# Substitutions in an antibody Fv against Rap guanine nucleotide exchange factor 1

The target was the N-terminal Ras-GEF domain of Rap guanine nucleotide exchange factor 1 from Caenorhabditis elegans.

Target sequence: CGYSVMAGKAEKILEYVLETRIDALGDDISELDVFVEDFILTHDAFMPDNTVCNFLKSYYFRTPYRATRDSITDSCTEEVRCKRRVVQFVYVWCSLLRVNFFLNPVTNSFVEELFCHVIDDRKRLGGMEDILTRIGSIR

Starting Fv, numbered sequentially along each chain: VH: QVQLVQSGAEVKKPGASVKVSCKAFGYTGDYYEIHWVRQAPGQGLEWVGWIVIQVDWERYAQKFQGRVTMTRDTSISTAYMELSRLRSDDTAVYYCARGNPKLKNGFDSWGQGTMVTVSS VL: DIQMTQSPSSVSASVGDRVTIACQASQYIYNRLNWYQQRPGKAPQLLIYAASKLYSGVPSRFSGSGSGTDFTLTINSLQPEDFATYYCQQSKRLPFTFGGGTKLEIK

This is the structural model for those sequences.
């Protein structure tokens, strides 16, 4: 069960991290979740940085379907939640790797791209202020 | 409310393998984190490893690396722990427990335990 | 691995007493410490998570305190059903590790 099998499951692992471990952090970002840390420090063995960034971009732009189709507010809330999860993950990733995160042109370029997307989305979505502050603190 | 039900007691000889199951009831399609913890008779608790049923992502304590395999069958909401090359000091009750990230990895639901006895 | 040292290994106390159990981590674990109660013949049950937060349904006579490396479980006004073994557990680093346990005997 080598690295190729693990790579085929990598997107599912990252999705789990975003939806469960990152969500569980809430506003308490001062201490890392041990499983988030494990993913960040080991993923390059089975999921290259550009693949992680591509998945994060795809996830950022999700507009999840809800069990009820009745509330536009609920739809916007879920859309913003996906964006918050991605920005939170990148914040933790940068916090762990520090200078090495920015020396890597893939991750450095991704943060700039993500920042631009957050600015654009703030024009049409409410609830983006904390997300903008967080991505801005990364640059 | 999640309930965890484990397979029955096992008696094994040294060198054999054992596979313990842990079936989750009350699961509704969210991710499901199962930890395995063992307790030798009259002794304390020892973490064996962890698996996320829906994602096939697992980690093992180094002490068990190479002898333990954790797997799952999502169609029946069941996690498995297989321990190979058994020796007498593997005799213990093996528990499965649900880890809860919102409770800082507190184990908020436990199976009833499975006694594994390894004797000549 | 983070070693968890729990003391005392056993304690005898009377109904109504206040009991304090200590747990020390070999490394800084912030507030990543949980407490469990295990009654004889039963699986452990969560009492306290994040060092000081009371799990749902647990009586308020249980409380947890501490951070970093030194932690305490306190049982105020001991009841007969509190006869059990108590374990601390760190969840800061893998492998998760438990203290050796404290057996509470009511006398």
């Amino acid at each position: 069960c080598g690295y190729s099998v693990m790579a085929g499951k990598a997107e599912k692992i990252l999705e789990y991290v975003l939806e469960t471990r990152i969500d569980a952090l809430g506003d308490d970002i001062s201490e890392l979740d041990v499983f988030v840390e494990d993913f960040i420090l080991t993923h390059d063995a089975f999921m290259p940085d550009n693949t992680v960034c591509n998945f994060l971009k795809s996830y950022y732009f999700r507009t999840p379907y809800r069990a009820t189709r009745d509330s536009i507010t609920d739809s916007c809330t879920e859309e913003v939640r996906c964006k918050r999860r991605v920005v939170q993950f990148v914040y933790v990733w940068c916090s762990l790797l520090r200078v090495n995160f920015f020396l890597n042109p893939v991750t450095n370029s991704f943060v700039e791209e993500l920042f631009c997307h957050v600015i654009d989305d703030r024009k049409r979505l409410g609830g983006m202020e904390d997300i903008l502050t967080r991505i801005g603190s990364i640059r | 409310q999640v309930q965890l039900v484990q397979s029955g007691a096992e008696v094994k000889k040294p060198g054999a393998s054992v596979k313990v199951s842990c079936k989750a009831f009350g699961y509704t399609g969210d991710y499901y984190e199962i930890h395995w913890v063992r307790q030798a008779p009259g002794q304390g608790l020892e973490w064996v490893g962890w698996i996320v049923i829906q994602v096939d992502w697992e980690r093992y304590a180094q002490k068990f690396q190479g002898r333990v395999t954790m797997t799952r069958d999502t169609s029946i909401s069941t996690a498995y722990m297989e321990l190979s090359r058994l020796r007498s000091d593997d005799t213990a009750v093996y528990y499965c427990a649900r880890g809860n990230p919102k409770l800082k990895n507190g184990f908020d639901s436990w199976g009833q335990g499975t006694m594994v006895t390894v004797s000549s | 691995d983070i070693q968890m040292t729990q003391s005392p290994s056993s304690v005898s106390a009377s109904v109504g007493d206040r009991v304090t159990i200590a747990c020390q981590a070999s490394q800084y674990i912030y507030n990543r410490l949980n407490w469990y109660q295990q009654r004889p013949g039963k699986a452990p049950q969560l009492l306290i998570y994040a060092a000081s937060k009371l799990y749902s349904g647990v009586p308020s006579r249980f409380s947890g305190s501490g951070s970093g490396t030194d932690f305490t479980l306190t049982i105020n006004s001991l009841q007969p059903e509190d006869f059990a073994t108590y374990y601390c557990q760190q969840s800061k680093r893998l492998p998760f590790t438990f203290g050796g346990g404290t057996k509470l005997e009511i006398k």

All structures and changes in binding described here were predicted, and none was measured.

## 1. VH Tyr31 to Lys, VH Val55 to Gln

Predicted affinity after VH Tyr31 to Lys and VH Val55 to Gln was about the same, so the starting design remained the current lead. Lys31 traded the tyrosine's packing against target Tyr16 and hydrogen bond to Glu19 for a salt bridge to that glutamate, possibly an even exchange. Gln55 lay against target Lys12, Ile13 and Tyr16, as valine had.

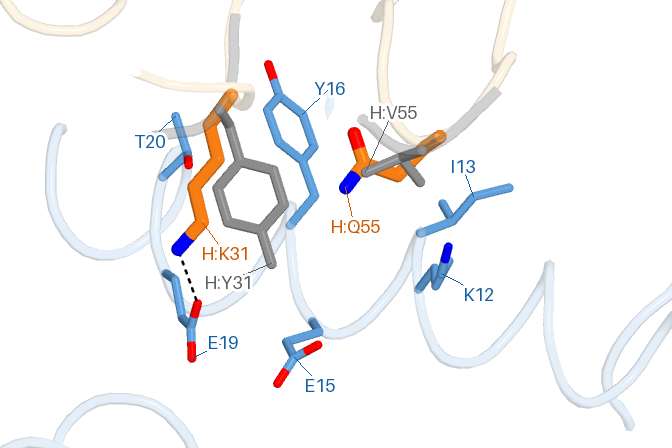
VH Val55 to Gln and VH Tyr31 to Lys near target Lys12, Ile13, Tyr16 and Glu19, with old side chains gray, new ones orange and target residues blue. Here and below, any dashes link polar atoms that lie close in one sampled model; the text goes by what most predictions agree on, which may be fewer bonds.

## 2. VH Gly106 to Ala, VL Asn31 to Ser

The candidate with VH Gly106 to Ala and VL Asn31 to Ser was expected to bind more tightly than the current lead, and replaced it. Ser31 hydrogen-bonded to target Glu31, which asparagine had only grazed, although VL Arg32 lost its salt bridge there. VH Asn105 gained a hydrogen bond to target Asp33. Neither residue at VH 106 made steady target contact, but alanine may have stiffened the loop. Either substitution could have been responsible.

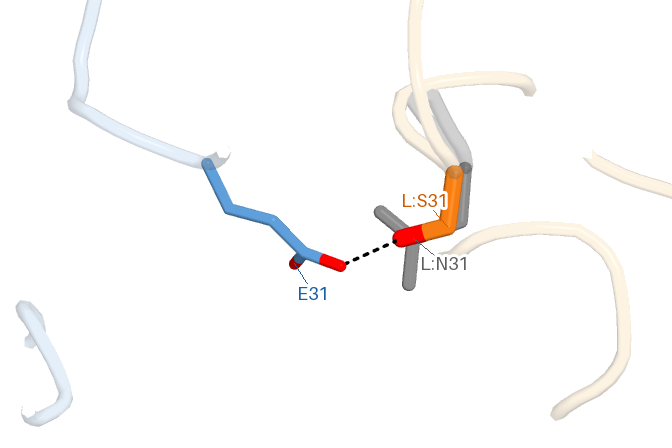
VL Asn31 to Ser beside target Glu31.

## 3. VL Tyr30 to Asn, VL Arg32 to Ile

Judged against the current lead, VL Tyr30 to Asn with VL Arg32 to Ile conferred no clear change in predicted binding, and neither was kept. Ile32 gave up arginine's hydrogen bond to the backbone of target Glu31, while VL 30 only skimmed the target before and after. VH Glu33 also lost its salt bridge to target Arg21. The contacts did not explain why these losses were tolerated.

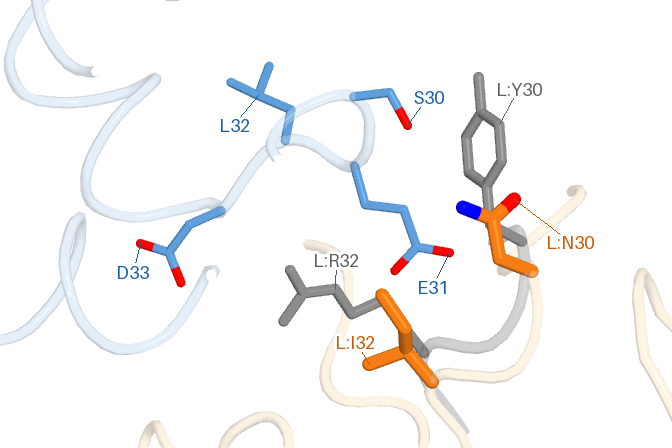
VL Arg32 to Ile and VL Tyr30 to Asn by target Ser30 to Asp33.

## 4. VH Tyr32 to Leu, VH Pro101 to Val

Under VH Tyr32 to Leu and VH Pro101 to Val, computed affinity moved upward, and both were carried forward. In CDR-H3, Val101 kept proline's contacts with target Thr20 and Arg21 and also reached Ala24. Its branched, nonpolar side chain plausibly fitted that helix better. VH 32 had no steady target contact either way, though an indirect contribution remained possible.

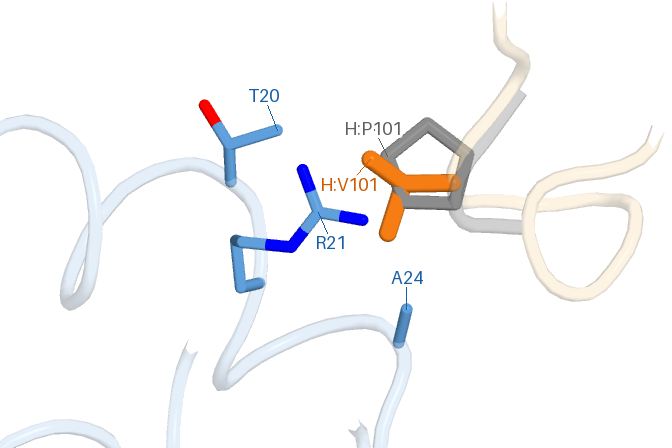
VH Pro101 to Val with target Thr20, Arg21 and Ala24.

## 5. VH Val55 to Ile, VL Lys92 to Arg

Modelled affinity after VH Val55 to Ile and VL Lys92 to Arg was essentially unchanged, and the current lead stood. Ile55 covered the same target residues as valine. Arg92 formed a salt bridge with target Glu37, which lysine had merely brushed. However, VH Glu33 and VH Trp50 stopped packing against target Tyr16, perhaps cancelling that gain.

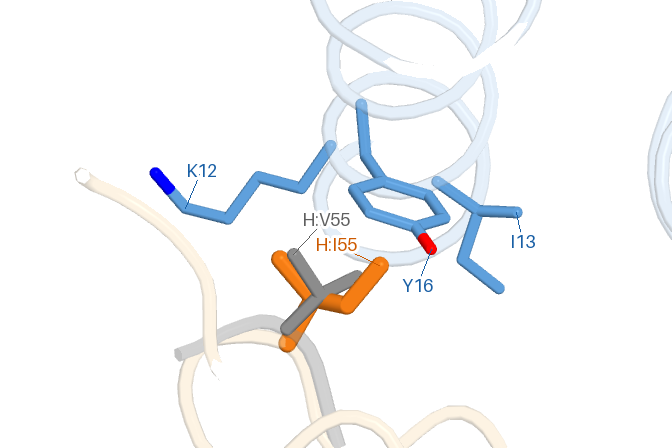
VH Val55 to Ile with target Lys12, Ile13 and Tyr16.

## 6. VH Trp50 to Leu, VL Lys92 to Tyr

The candidate with VH Trp50 to Leu and VL Lys92 to Tyr was predicted to bind less tightly than the current lead and was dropped. Trp50 had spanned target Tyr16 and Phe35, whereas the smaller leucine reached only Phe35. VH Val55 also lost its packing against target Ile13 and Tyr16. Tyr92 made only glancing contacts, like lysine, so the missing indole ring seemed the likelier cause.

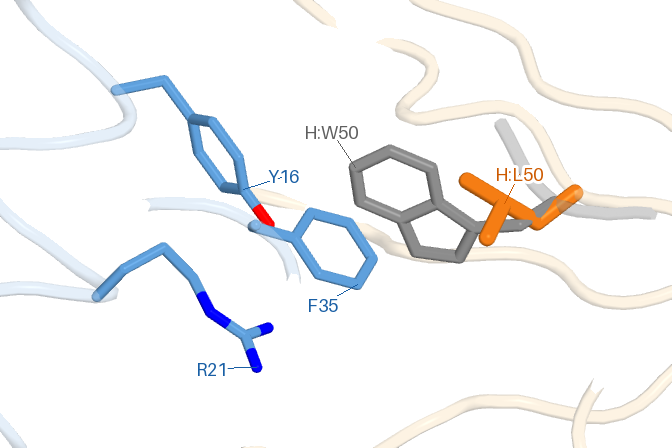
VH Trp50 to Leu with target Tyr16, Arg21 and Phe35.

## 7. VH Asn105 to Val, VL Leu94 to Trp

Compared with the current lead, VH Asn105 to Val with VL Leu94 to Trp diminished predicted binding, and both were discarded. Val105 still touched target Phe35 but could not reproduce asparagine's hydrogen bonds to target Arg21 and Asp33. Trp94 added target Asp38 to leucine's contacts, while VH Glu33 lost its hold on target Tyr16. Lost polar bonds, added bulk or both may have hurt.

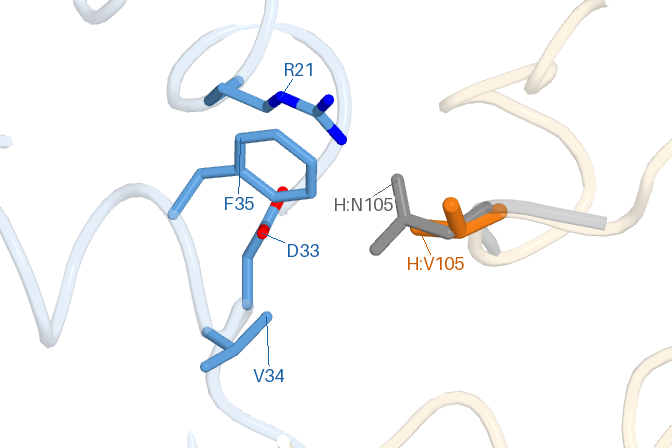
VH Asn105 to Val with target Arg21, Asp33 and Phe35.

## 8. VH Tyr31 to His, VH Val101 to Gln, VL Ser31 to His

Under VH Tyr31 to His, VH Val101 to Gln and VL Ser31 to His, predicted affinity moved downward, and none was retained. The polar Gln101 kept target Arg21 but lost Thr20 and Ala24, suggesting a poorer fit to that helix. VH His31 stayed against target Tyr16 and hydrogen-bonded to Thr20 instead of Glu19. VL His31 lost serine's by then faint contact with target Glu31.

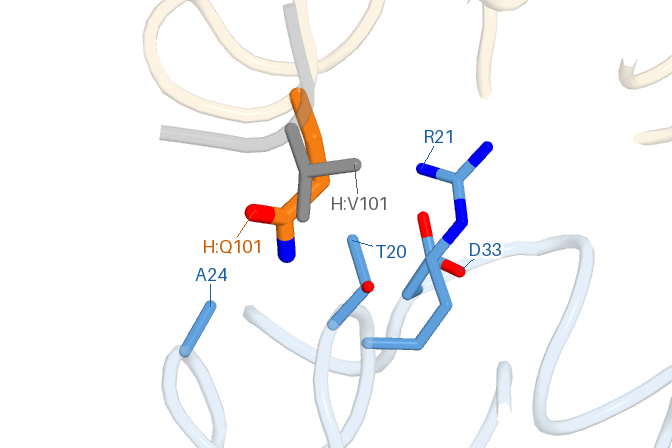
VH Val101 to Gln with target Thr20, Arg21 and Ala24.

## 9. VH Glu33 to Asp, VH Asn105 to Asp, VL Lys92 to Arg

Computed affinity after VH Glu33 to Asp, VH Asn105 to Asp and VL Lys92 to Arg improved slightly, making this the current lead. VH Asp33 preserved glutamate's contacts with target Tyr16 and Arg21, and VL Arg92 again paired with target Glu37. VH Asp105 exchanged asparagine's hydrogen bonds and packing for a salt bridge to target Arg21. It also sat near the like-charged target Asp33, which may have limited the gain.

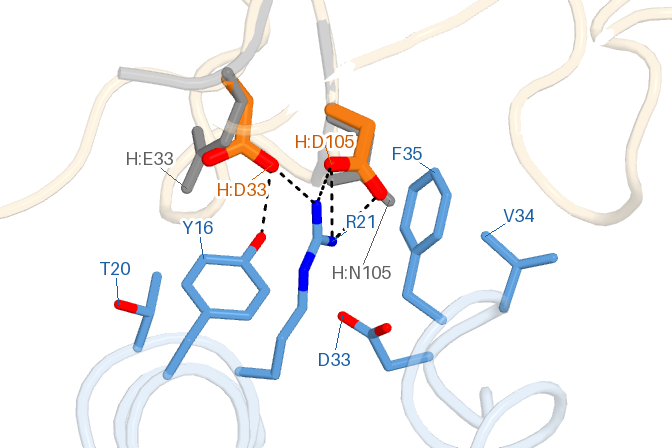
VH Asn105 to Asp and VH Glu33 to Asp with target Tyr16, Arg21 and Asp33.

## 10. VH Val55 to Ile, VL Tyr30 to Ser

The candidate with VH Val55 to Ile and VL Tyr30 to Ser was expected to bind about as well as the current lead and was set aside. Ile55 retained target Ile13 and Tyr16 but lost Lys12. Ser30 replaced ring packing against target Glu31 with a hydrogen bond, apparently a comparable way to engage that acid.

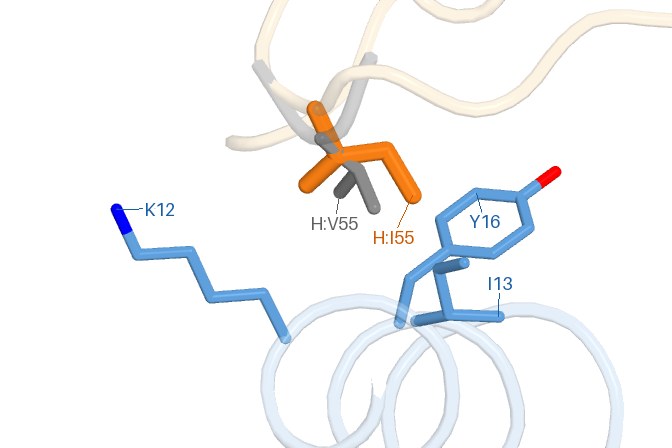
VH Val55 to Ile beside target Lys12, Ile13 and Tyr16.

## 11. VH His35 to Met, VH Val101 to His

Judged against the current lead, VH His35 to Met with VH Val101 to His made little difference to modelled binding, so neither was adopted. Met35 lost a marginal contact with target Phe35. His101 rested against target Thr20 and Arg21, as valine did in the current lead. Keeping Thr20 may have distinguished it from the earlier glutamine.

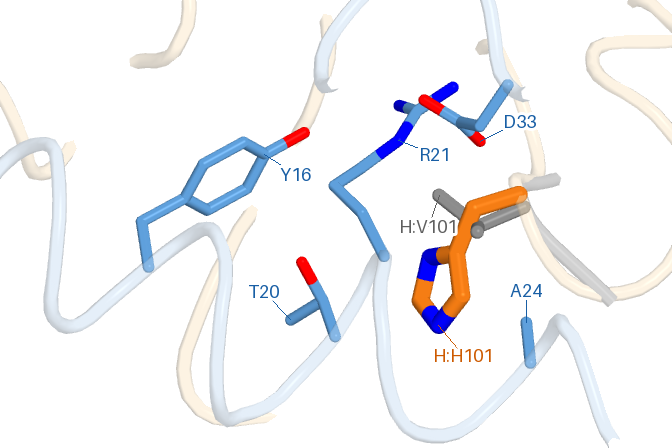
VH Val101 to His with target Thr20, Arg21 and Ala24.

## 12. VH Val52 to Ile, VL Tyr30 to Ser, VL Lys53 to Arg

Under VH Val52 to Ile, VL Tyr30 to Ser and VL Lys53 to Arg, predicted affinity hardly moved, and the current lead stayed. Ile52 met target Tyr16 as the chemically similar valine had, and Ser30 again swapped packing for a hydrogen bond to target Glu31. Neither basic residue at VL 53 made lasting target contact.

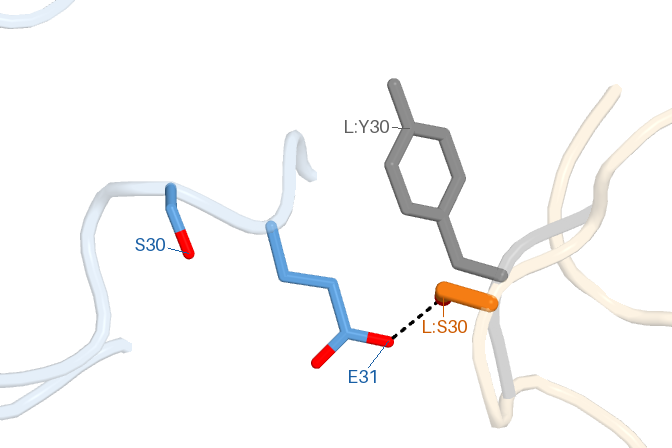
VL Tyr30 to Ser with target Ser30 and Glu31.

## 13. VH Val52 to Leu, VH Trp57 to Met, VL Phe96 to Val

Predicted affinity after VH Val52 to Leu, VH Trp57 to Met and VL Phe96 to Val was greatly reduced, and the candidate was rejected. Trp57 had covered target Ile13, Tyr16, Val17, Phe35 and Phe39, but methionine reached only Phe35. Val96 lost phenylalanine's packing against target Val34 and Phe35. Leu52 still met target Tyr16, but VH Trp50 lost both Tyr16 and Phe35. Removing two aromatic side chains probably disrupted the hydrophobic core of the interface.

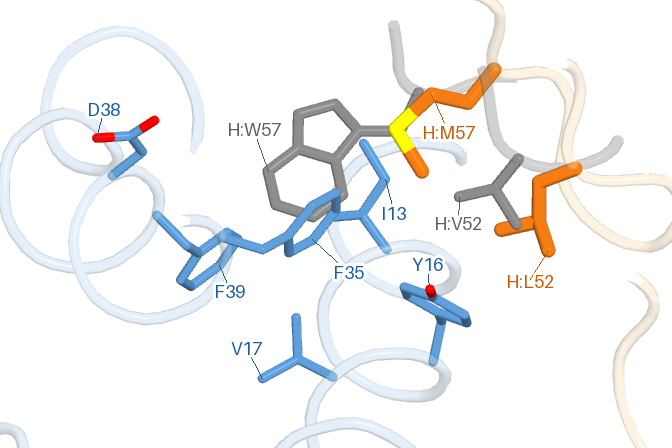
VH Trp57 to Met and VH Val52 to Leu with target Ile13, Tyr16, Val17, Phe35 and Phe39.

## 14. VH Tyr31 to Leu, VH Trp57 to Phe

The candidate with VH Tyr31 to Leu and VH Trp57 to Phe was expected to bind less tightly than the current lead and was not kept. Of tryptophan's contacts, Phe57 retained only target Phe35, suggesting that a smaller ring could not span the patch. Leu31 still lay against target Tyr16 but lacked the hydrogen bond to Glu19, which may also have mattered.

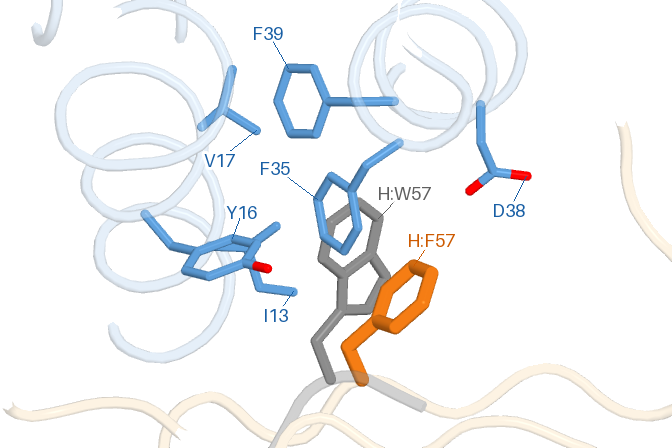
VH Trp57 to Phe with target Ile13, Tyr16, Val17, Phe35 and Phe39.

## 15. VH His35 to Tyr, VL Tyr30 to Gln, VL Leu94 to Val

Relative to the current lead, VH His35 to Tyr, VL Tyr30 to Gln and VL Leu94 to Val conferred no appreciable change in computed binding, and none was taken up. Tyr35 made only slight contact, like histidine. Gln30 stayed against target Glu31 and added a hydrogen bond to the backbone of target Ser30. Val94, smaller than leucine but still aliphatic, preserved the packing against target Val34 and Phe35.

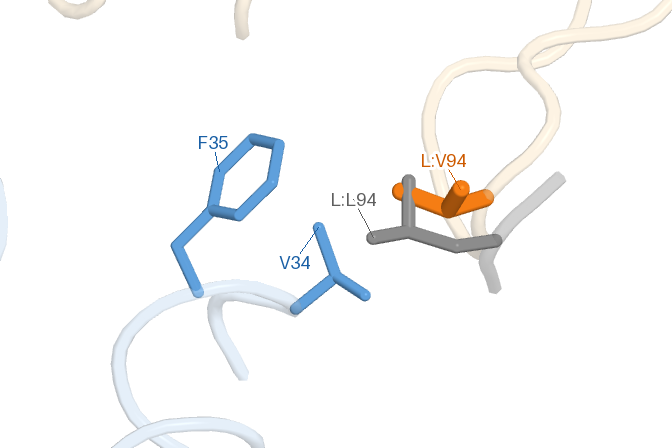
VL Leu94 to Val with target Val34 and Phe35.

## The final design and what the predictions favored

Candidate 9 was the best overall, with far better predicted binding than the start. It carried VH Leu32, Asp33, Val101, Asp105 and Ala106, plus VL Ser31 and Arg92.

Final sequence: VH: QVQLVQSGAEVKKPGASVKVSCKAFGYTGDYLDIHWVRQAPGQGLEWVGWIVIQVDWERYAQKFQGRVTMTRDTSISTAYMELSRLRSDDTAVYYCARGNVKLKDAFDSWGQGTMVTVSS VL: DIQMTQSPSSVSASVGDRVTIACQASQYIYSRLNWYQQRPGKAPQLLIYAASKLYSGVPSRFSGSGSGTDFTLTINSLQPEDFATYYCQQSRRLPFTFGGGTKLEIK

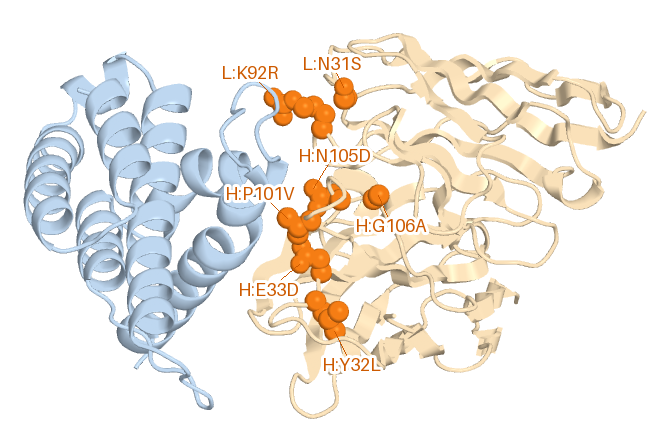
The final complex, with the target pale blue, the binder pale orange and substituted side chains as orange spheres.

The predictions favored large aromatics on the target's hydrophobic helical surface: VH Trp50 and Trp57 across target Tyr16 and Phe35, and VL Phe96 against target Val34 and Phe35. Modest aliphatic side chains suited VH 52, VH 55 and VL 94, while valine or histidine at VH 101 covered target Thr20 and Arg21.

Around that core, they favored complementary charges: VH Asp33 and Asp105 for target Arg21, VH Arg59 for target Asp38, VH Lys104 for target Glu31, and VL Arg92 and Arg93 for target Glu37. VL 30 accepted several polar side chains.

Since substitutions always came in groups, individual effects were inferred. With that caveat, the predictions argued against valine at VH 105, tryptophan at VL 94, glutamine at VH 101 and, above all, shrinking the core aromatics.